# Mutating a minibinder against a YqgE/AlgH family protein

The starting design is an 89-residue helical minibinder, and its target is a YqgE/AlgH family protein from a Saprospiraceae bacterium. All structures and binding effects described here are computed predictions rather than measurements.

Target sequence: MKIVAGKLLVSEPFMLDPNFKRSVILICDHHEEDGTIGFVLNKTINMKINDLLATFPTFDANVYYGGPVQTDTIHYIHTLGDLLPNSVEIMEGVWFGGDFDELKNLANLELLEAKDIRFFVGYTGWSAGQLHNEIITKSWFLAEGDFNYVFNHKYLKTMWTDVLQHEGGTKSVIGQIPRLVSLS

Starting design: SRERRREELRRKIEEALEELERGSDAESVAELYPRFGILVFLASLDFDSPSIQEQFEVMKEARDRYPNNPEAIRVPLKARFRFLLEFLE

Folding the sequences together gives this model.
Amino acid sequence: MKIVAGKLLVSEPFMLDPNFKRSVILICDHHEEDGTIGFVLNKTINMKINDLLATFPTFDANVYYGGPVQTDTIHYIHTLGDLLPNSVEIMEGVWFGGDFDELKNLANLELLEAKDIRFFVGYTGWSAGQLHNEIITKSWFLAEGDFNYVFNHKYLKTMWTDVLQHEGGTKSVIGQIPRLVSLS
Amino acid sequence: SRERRREELRRKIEEALEELERGSDAESVAELYPRFGILVFLASLDFDSPSIQEQFEVMKEARDRYPNNPEAIRVPLKARFRFLLEFLE
């Protein structure tokens, strides 16, 4: 399985880094020479978008923790690539970014629904070759992407296990390992 | 490392407190409210404590009481930043 945008990264079961333990990351962009960028999908900040951006139109959407890089920056992924200029397609039906003023306009016109978009604070990054090495050393497992893991919120609490279980084989057995209590 | 993350959090909280001491307008309070929420989350990554996890809810309730007057939460916001800073010592 190859590192490409739209694939998932699943952290190994004994990872102690609190940014990434029991995490699932959507690969947003990958270049062999420039590295990889992704968003953690299954960690919430317990804030709404209007808590972060008072000037954003009234909109009931949760904010997620995308990763430890630039946690003062908000990003979004969405299903509205036809409507948002400068969006970059990650996988079929899933786009990253796009013009923020146009996003606000869609929200003002009530053309944006919570099911269409996810907001993130921060992101996850790897330099060239770094992610490949981390996969070889079993820090991360690659998995197939799925639109439902990205936008269907019913998977948030069980996503780590669900993704590993769907991959089958050894990964399905790994997905049965219970959560460790941190003593650090 | 956990210690490096702790020191970075402390620095960001100290900067926010300095901004609250310097600022005399409602705009600075409005900006620091969401920053507090993010810092609470980052602290909770290393310190699984109900005391930390609930601090943003405390501030959200205070903000919701005075939705058109950000200045009204300056004192409680300053106190909550100090609580978080002391916890990280």
């Amino acid at each position: 399985m190859k590192i490409v945008a739209g694939k998932l990264l699943v952290s190994e079961p004994f990872m102690l880094d609190p940014n990434f333990k029991r995490s699932v990351i959507l690969i947003c962009d990958h270049h062999e020479e420039d590295g990889t960028i992704g968003f953690v999908l299954n960690k919430t900040i317990n804030m709404k978008i209007n808590d972060l951006l008072a000037t954003f139109p009234t909109f009931d959407a949760n904010v997620y923790y995308g990763g430890p890089v630039q946690t003062d920056t908000i990003h979004y992924i969405h299903t509205l690539g036809d409507l948002l200029p400068n969006s970059v397609e990650i996988m079929e039906g899933v786009w990253f970014g796009g013009d923020f003023d146009e996003l606000k306009n869609l929200a003002n016109l009530e053309l944006l629904e919570a099911k269409d978009i996810r907001f993130f604070v921060g992101y996850t990054g790897w330099s060239a070759g770094q992610l490949h090495n981390e996969i070889i050393t079993k820090s991360w497992f690659l998995a197939e992407g799925d639109f439902n893991y990205v936008f269907n919120h019913k998977y948030l609490k069980t996503m780590w296990t669900d993704v590993l279980q769907h991959e089958g084989g050894t990964k399905s057995v790994i997905g049965q390992i219970p959560r460790l209590v941190s003593l650090s | 490392s956990r210690e490096r993350r702790r020191e970075e959090l402390r620095r960001k909280i100290e900067e926010a407190l300095e901004e609250l001491e310097r600022g005399s307008d409602a705009e600075s309070v409005a900006e620091l409210y969401p920053r507090f929420g993010i810092l609470v989350f980052l602290a909770s990554l290393d310190f699984d404590s109900p005391s930390i996890q609930e601090q943003f809810e405390v501030m959200k309730e205070a903000r919701d009481r005075y939705p058109n007057n950000p200045e009204a939460i300056r004192v409680p916001l300053k106190a909550r930043f100090r609580f978080l800073l002391e916890f990280l010592e």

The binder's helix 2 lies across a largely hydrophobic surface. Its F41, L42 and L45 gather around target Y65, with F41 also reaching I45 and L45 reaching P18. Binder P34 and I38 rest on target L52, and Y33 on D51.

From helix 3, F56 meets target M47 and D51, E57 hydrogen-bonds to N46, and K60 and R63 form salt bridges with D51. From helix 1, R2 and R5 lean on target S184 and P18, respectively.

## Y33F

Which direction does binding move with Y33F?

Prediction: Upward. Binder Y33 rests against target D51, whereas phenylalanine, lacking the hydroxyl, only grazes it. Binder K60 meanwhile gains a hydrogen bond to target N46, so the benefit may come from neighbouring side chains resettling. Y33F is carried forward.

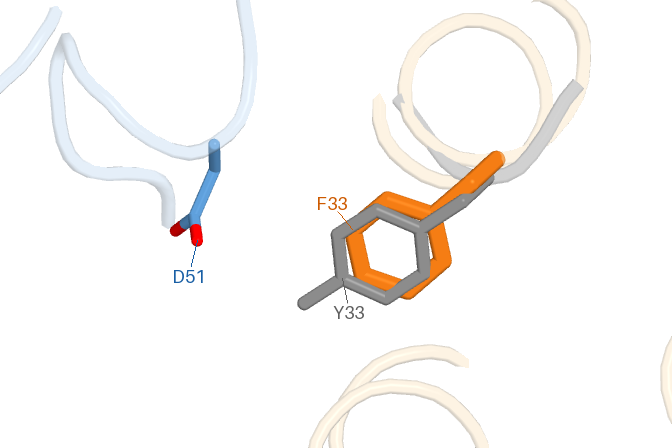
Y33F beside target D51, with the old side chain gray, the new one orange and target residues blue. In every panel, a dashed line is a polar contact in that particular model; the text follows the consensus of the predictions, so the two can differ.

## P34M, L42I and R63Q

Do P34M, L42I and R63Q raise, lower or preserve binding?

Prediction: They lower it sharply, and no reliable complex emerges. In the best design so far, binder P34 meets target L52, L42 meets Y65, and R63 pairs with D51. Glutamine gives up that charge pairing while the other mutations reshape hydrophobic contacts, and any of them could be responsible.

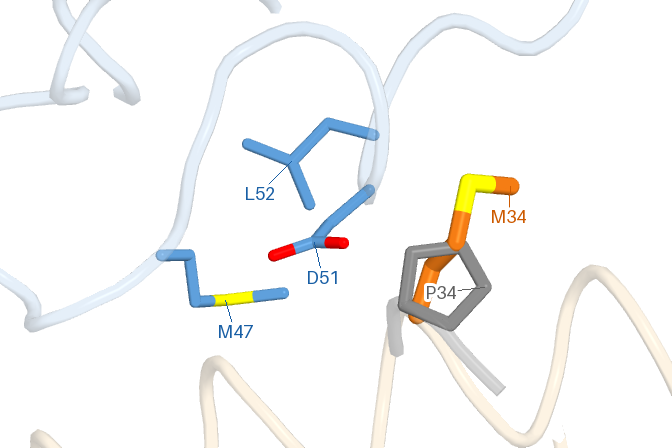
P34M with target M47, D51 and L52.

## R5T, F41I and K60A

If the variant with R5T, F41I and K60A were made, would it lose its grip?

Prediction: Yes, its grip would loosen greatly, with no dependable placement on the target. The mutations shorten the side chain on target P18, remove the ring against I45 and Y65, and delete the amine that bonds to N46. Their separate costs are unknown.

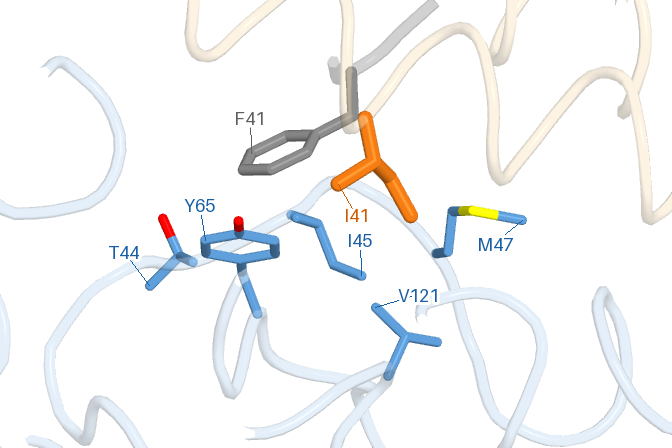
F41I with target T44, I45, M47, Y65 and V121.

## I13V

Would I13V count as an affinity-maturing change?

Prediction: No, affinity stays about flat. Neither isoleucine nor valine at this helix 1 position keeps contact with the target, and the binder appears to tolerate one fewer carbon here. I13 stays.

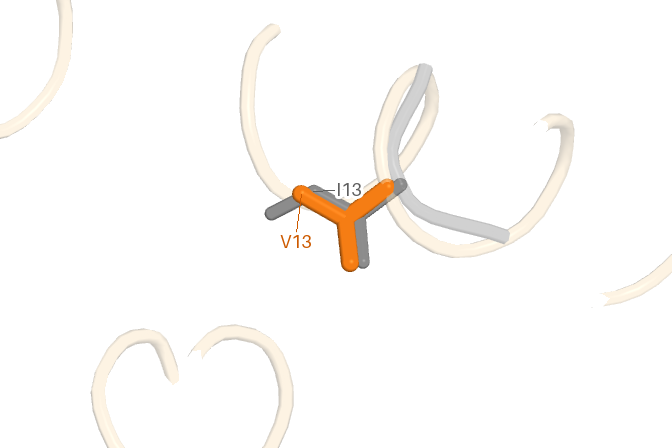
I13V, with no target residue close enough to draw.

## P34G, E57D and N68G

Do P34G, E57D and N68G compromise binding?

Prediction: They don't; they strengthen it. Glycine 34 only brushes target M47, D51 and L52, where proline sat against L52. The shorter D57 keeps the hydrogen bond to target N46, and loop position 68 has no lasting target contact either way.

Binder I38 gains contact with target M47 and V121, and F56 settles against D51. Removing the proline ring may let helix 2 seat more closely, although no mutation can be credited alone. All three join Y33F in the best design so far.

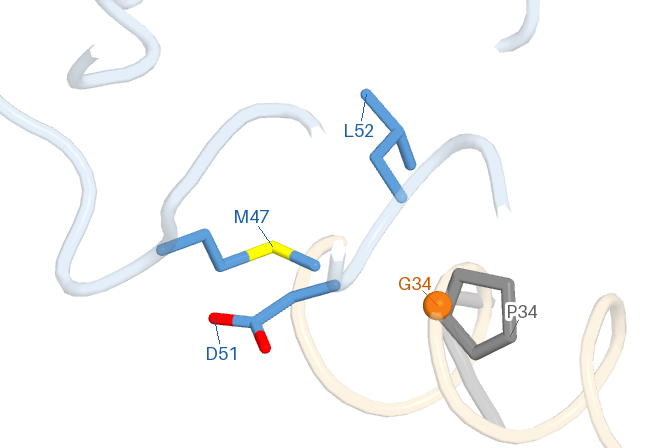
P34G with target M47, D51 and L52.

## S28V, I38V and D46H

Which way does binding move with S28V, I38V and D46H?

Prediction: Essentially nowhere. Binder I38 now spans target I45, M47, L52 and V121, and valine keeps only V121. H46 hydrogen-bonds to target N19 where aspartate merely skimmed P18, while binder R5 loses P18. Position 28 stays off the interface. The changes may offset one another or each matter little, and none is kept.

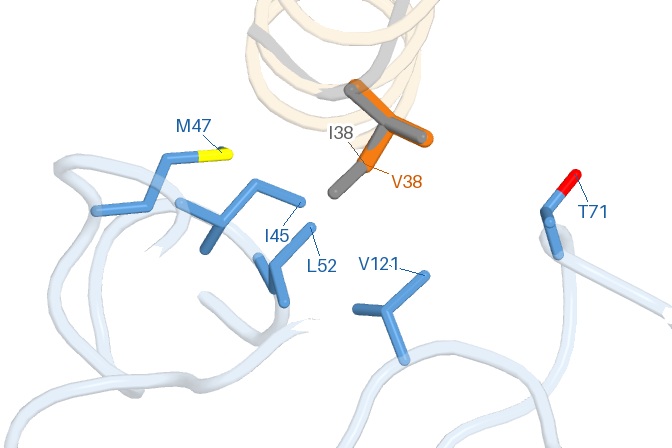
I38V with target I45, M47, L52, T71 and V121.

## S44G

Does S44G raise, lower or preserve binding?

Prediction: It lowers it drastically, leaving no credible bound arrangement. Binder S44 has no steady contact with the target, so lost contacts cannot explain this. Glycine's flexibility may unsettle the stretch of helix 2 that presents F41, L42 and L45.

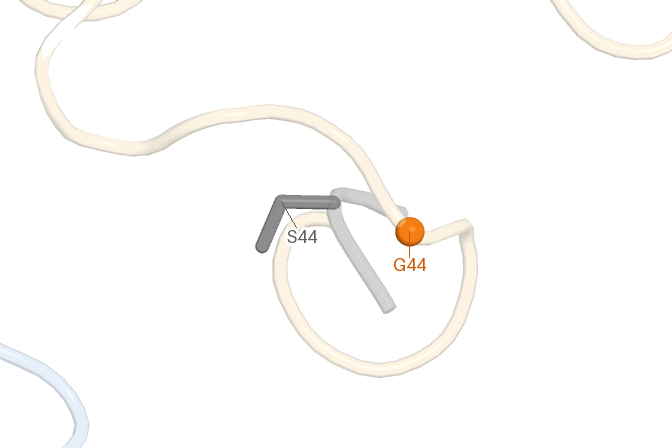
S44G, with no target residue near enough to show.

## G37I, F41Y and F56W

Would a variant carrying G37I, F41Y and F56W lose its grip?

Prediction: Yes, severely, and the binder finds no convincing position. Every mutation adds bulk: at G37, which just reaches target M47; at F41, against I45 and Y65; and at F56, against M47 and D51. Crowding is a plausible cause, though it cannot be pinned to one site.

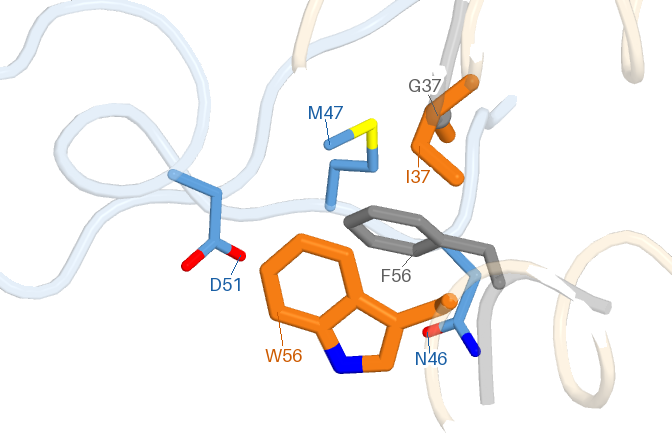
F56W and G37I with target N46, M47 and D51.

## K12R

Does K12R mature affinity?

Prediction: No, affinity is about unchanged. In the best design so far, K12 on helix 1 hydrogen-bonds to target T71, and arginine does the same. Either long, positively charged donor seems to serve, and K12 stays.

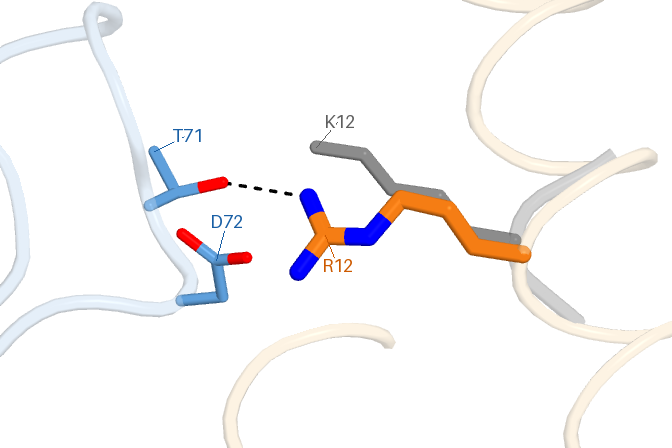
K12R with target T71 and D72.

## R5N, L42M and R63I

Is binding compromised by R5N, L42M and R63I?

Prediction: Yes, badly, with no trustworthy complex. Binder R5 lies on target P18, L42 on Y65 and T71, and R63 pairs with D51. Isoleucine cannot make that salt bridge, but the shorter asparagine or the more flexible methionine could also contribute.

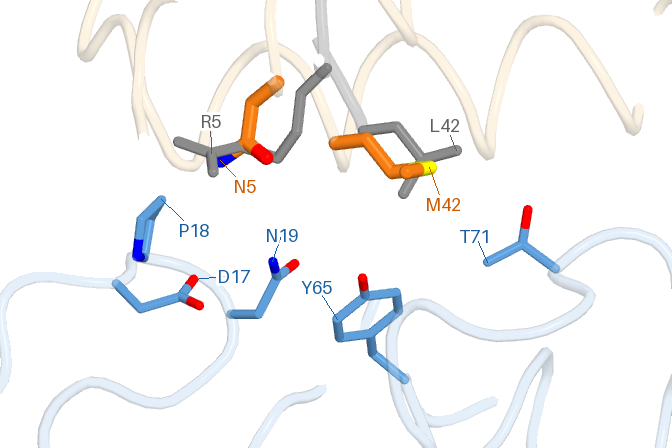
L42M and R5N with target D17, P18, N19, Y65 and T71.

## I38V

In which direction does I38V alone move binding?

Prediction: Neither; it stays roughly level. Valine again holds target V121 and gives up I45, M47 and L52. Those extra contacts apparently add little, which suggests some latitude in the size of this hydrophobic side chain. I38 is retained.

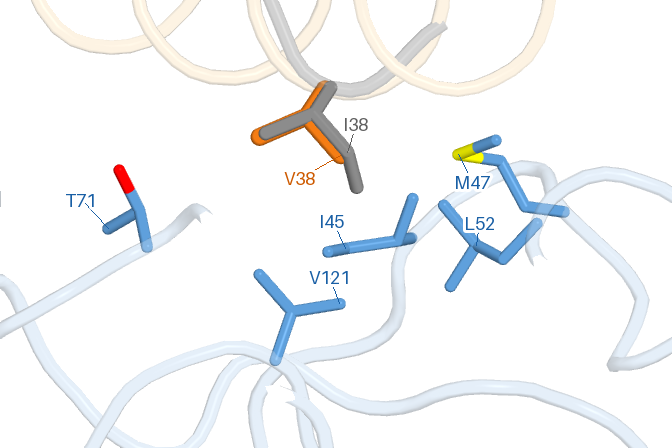
I38V with target I45, M47, L52, T71 and V121.

## A30L, D46A and R63S

Do A30L, D46A and R63S raise, lower or preserve binding?

Prediction: They lower it greatly. Binder positions 30 and 46 keep their glancing contacts with target A54 and P18, but serine 63 loses the salt bridge to D51. Binder K60 moves over to pair with D51, giving up its hydrogen bond to N46. Losing R63 is the likeliest cause, though it is not tested alone.

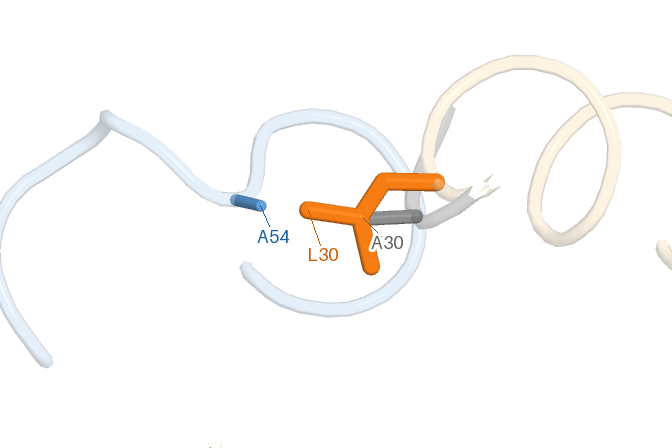
A30L beside target A54.

## F41L

If the F41L variant were made, would its grip loosen?

Prediction: Yes, considerably. Leucine still touches target I45 and Y65, so the contact partners alone do not explain the drop. Phenylalanine's broad, flat ring probably fills the space between them better than a smaller, branched side chain.

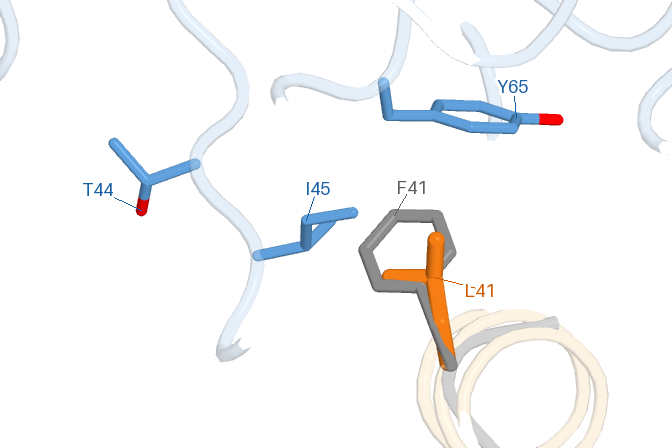
F41L with target T44, I45 and Y65.

## R82E

Would R82E be considered affinity-maturing?

Prediction: No, affinity holds about steady. This helix 4 position makes no sustained target contact with either side chain, which probably explains why even a charge reversal passes unnoticed. R82 stays.

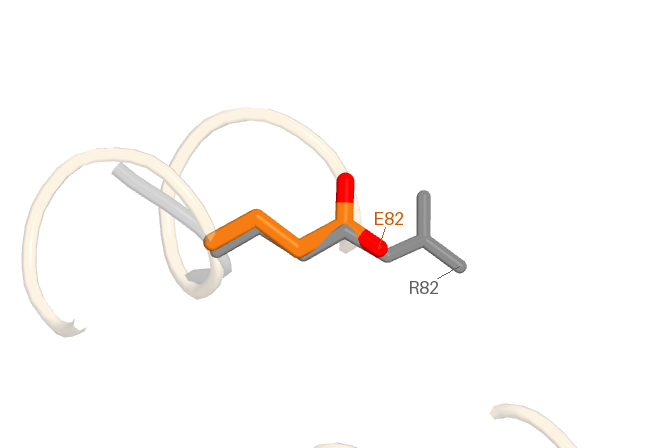
R82E, with no target residue within drawing range.

## F41N

Does F41N compromise binding?

Prediction: Yes, heavily. Asparagine keeps contact with target I45 and adds a hydrogen bond to the backbone of N46, but loses Y65. The new bond seems a poor exchange for the ring's hydrophobic surface, consistent with the leucine result.

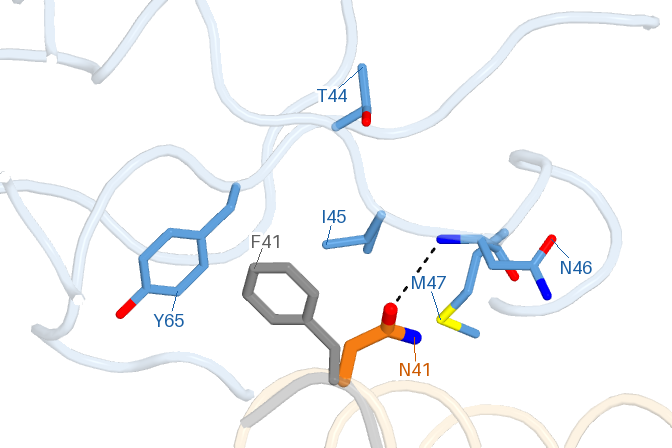
F41N with target T44, I45, N46, M47 and Y65.

## L42F

Which direction does binding take with L42F?

Prediction: Steeply downward. Phenylalanine meets target Y65 and T71 as leucine does, but binder L45 loses its contact with Y65. The larger ring may disturb the close fit of helix 2 around that tyrosine.

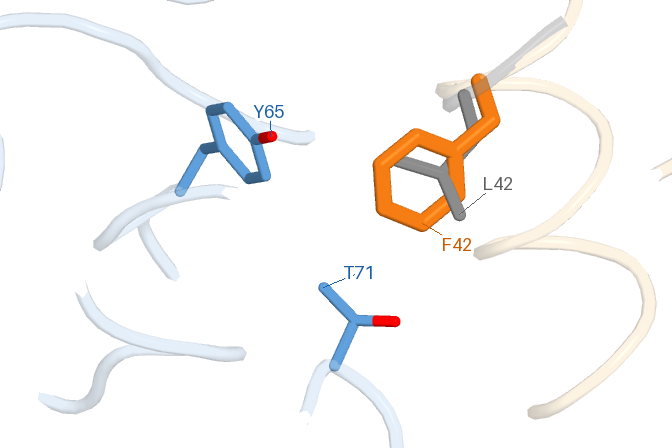
L42F with target Y65 and T71.

## F33Y, F41M and R63V

Do F33Y, F41M and R63V raise, lower or preserve binding?

Prediction: They lower it markedly, and no well-defined complex forms. F33Y restores the starting tyrosine beside target D51, F41M removes the ring against I45 and Y65, and R63V removes the charge paired with D51. Earlier variants cast suspicion on all three positions, but their shares cannot be separated.

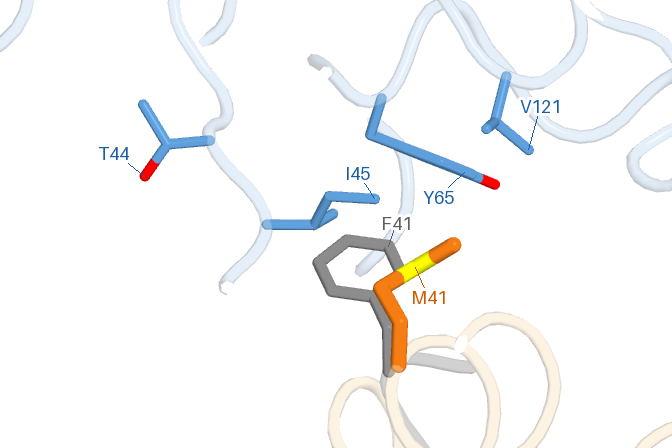
F41M with target T44, I45, Y65 and V121.

## R4E, D46H and Y66N

Would the variant with R4E, D46H and Y66N lose its grip?

Prediction: No, its grip would stay much the same. Binder positions 4 and 66 have no regular target contact before or after. H46 leans on target P18 more fully than aspartate does, while binder R5 loses P18, so one contact may simply replace another. These mutations are not kept.

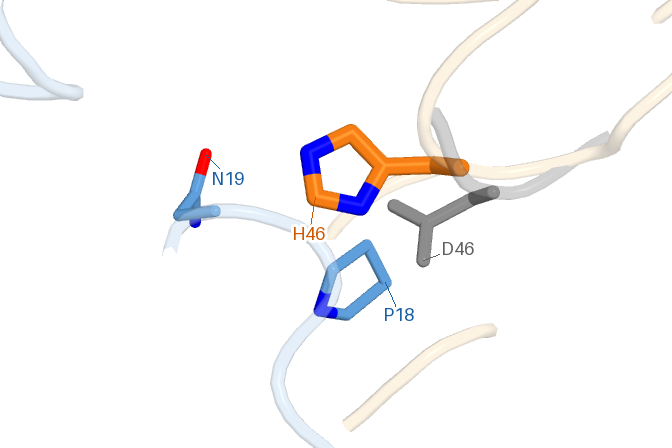
D46H with target P18 and N19.

## The best design overall

The best design carries Y33F, P34G, E57D and N68G. It is predicted to bind far better than the starting design, and its interface is modelled with confidence.

Final design: SRERRREELRRKIEEALEELERGSDAESVAELFGRFGILVFLASLDFDSPSIQEQFDVMKEARDRYPGNPEAIRVPLKARFRFLLEFLE

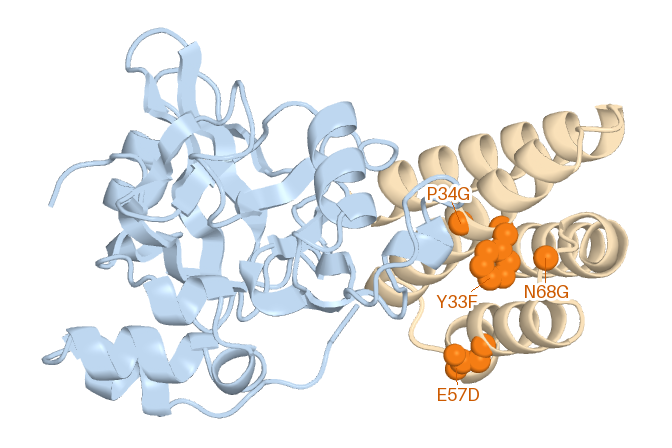
The whole final complex, with the target pale blue, the binder pale orange and side chains that differ from the start as orange spheres.

## What this target wants from a binder

The predictions favor a closely fitted hydrophobic face on helix 2. Binder position 41 wants phenylalanine against target I45 and Y65, since leucine and asparagine each fare far worse. Position 42 prefers leucine to phenylalanine, alongside L45 on target Y65 and P18. Position 38 accepts isoleucine or valine against V121. Phenylalanine is favored over tyrosine at 33, and glycine at 34 is favored as part of a group with D57 and G68.

On helix 3, the favored arrangement has F56 against target M47 and D51, D57 and K60 hydrogen-bonding to N46, and R63 pairing with D51. Every variant replacing R63 is predicted to bind far worse, although each also carries other mutations. On helix 1, lysine or arginine at 12 can bond to target T71, while R5's contact with P18 appears dispensable when H46 is present.

The predictions argue against shrinking F41, giving up the positive charge at 63, or adding bulk at 42 or at 37, 41 and 56 together. They also disfavor glycine at 44, a reminder that a residue can matter without touching the target. The mutations tried at the noncontacting positions 4, 13, 28, 66 and 82 bring no clear predicted gain.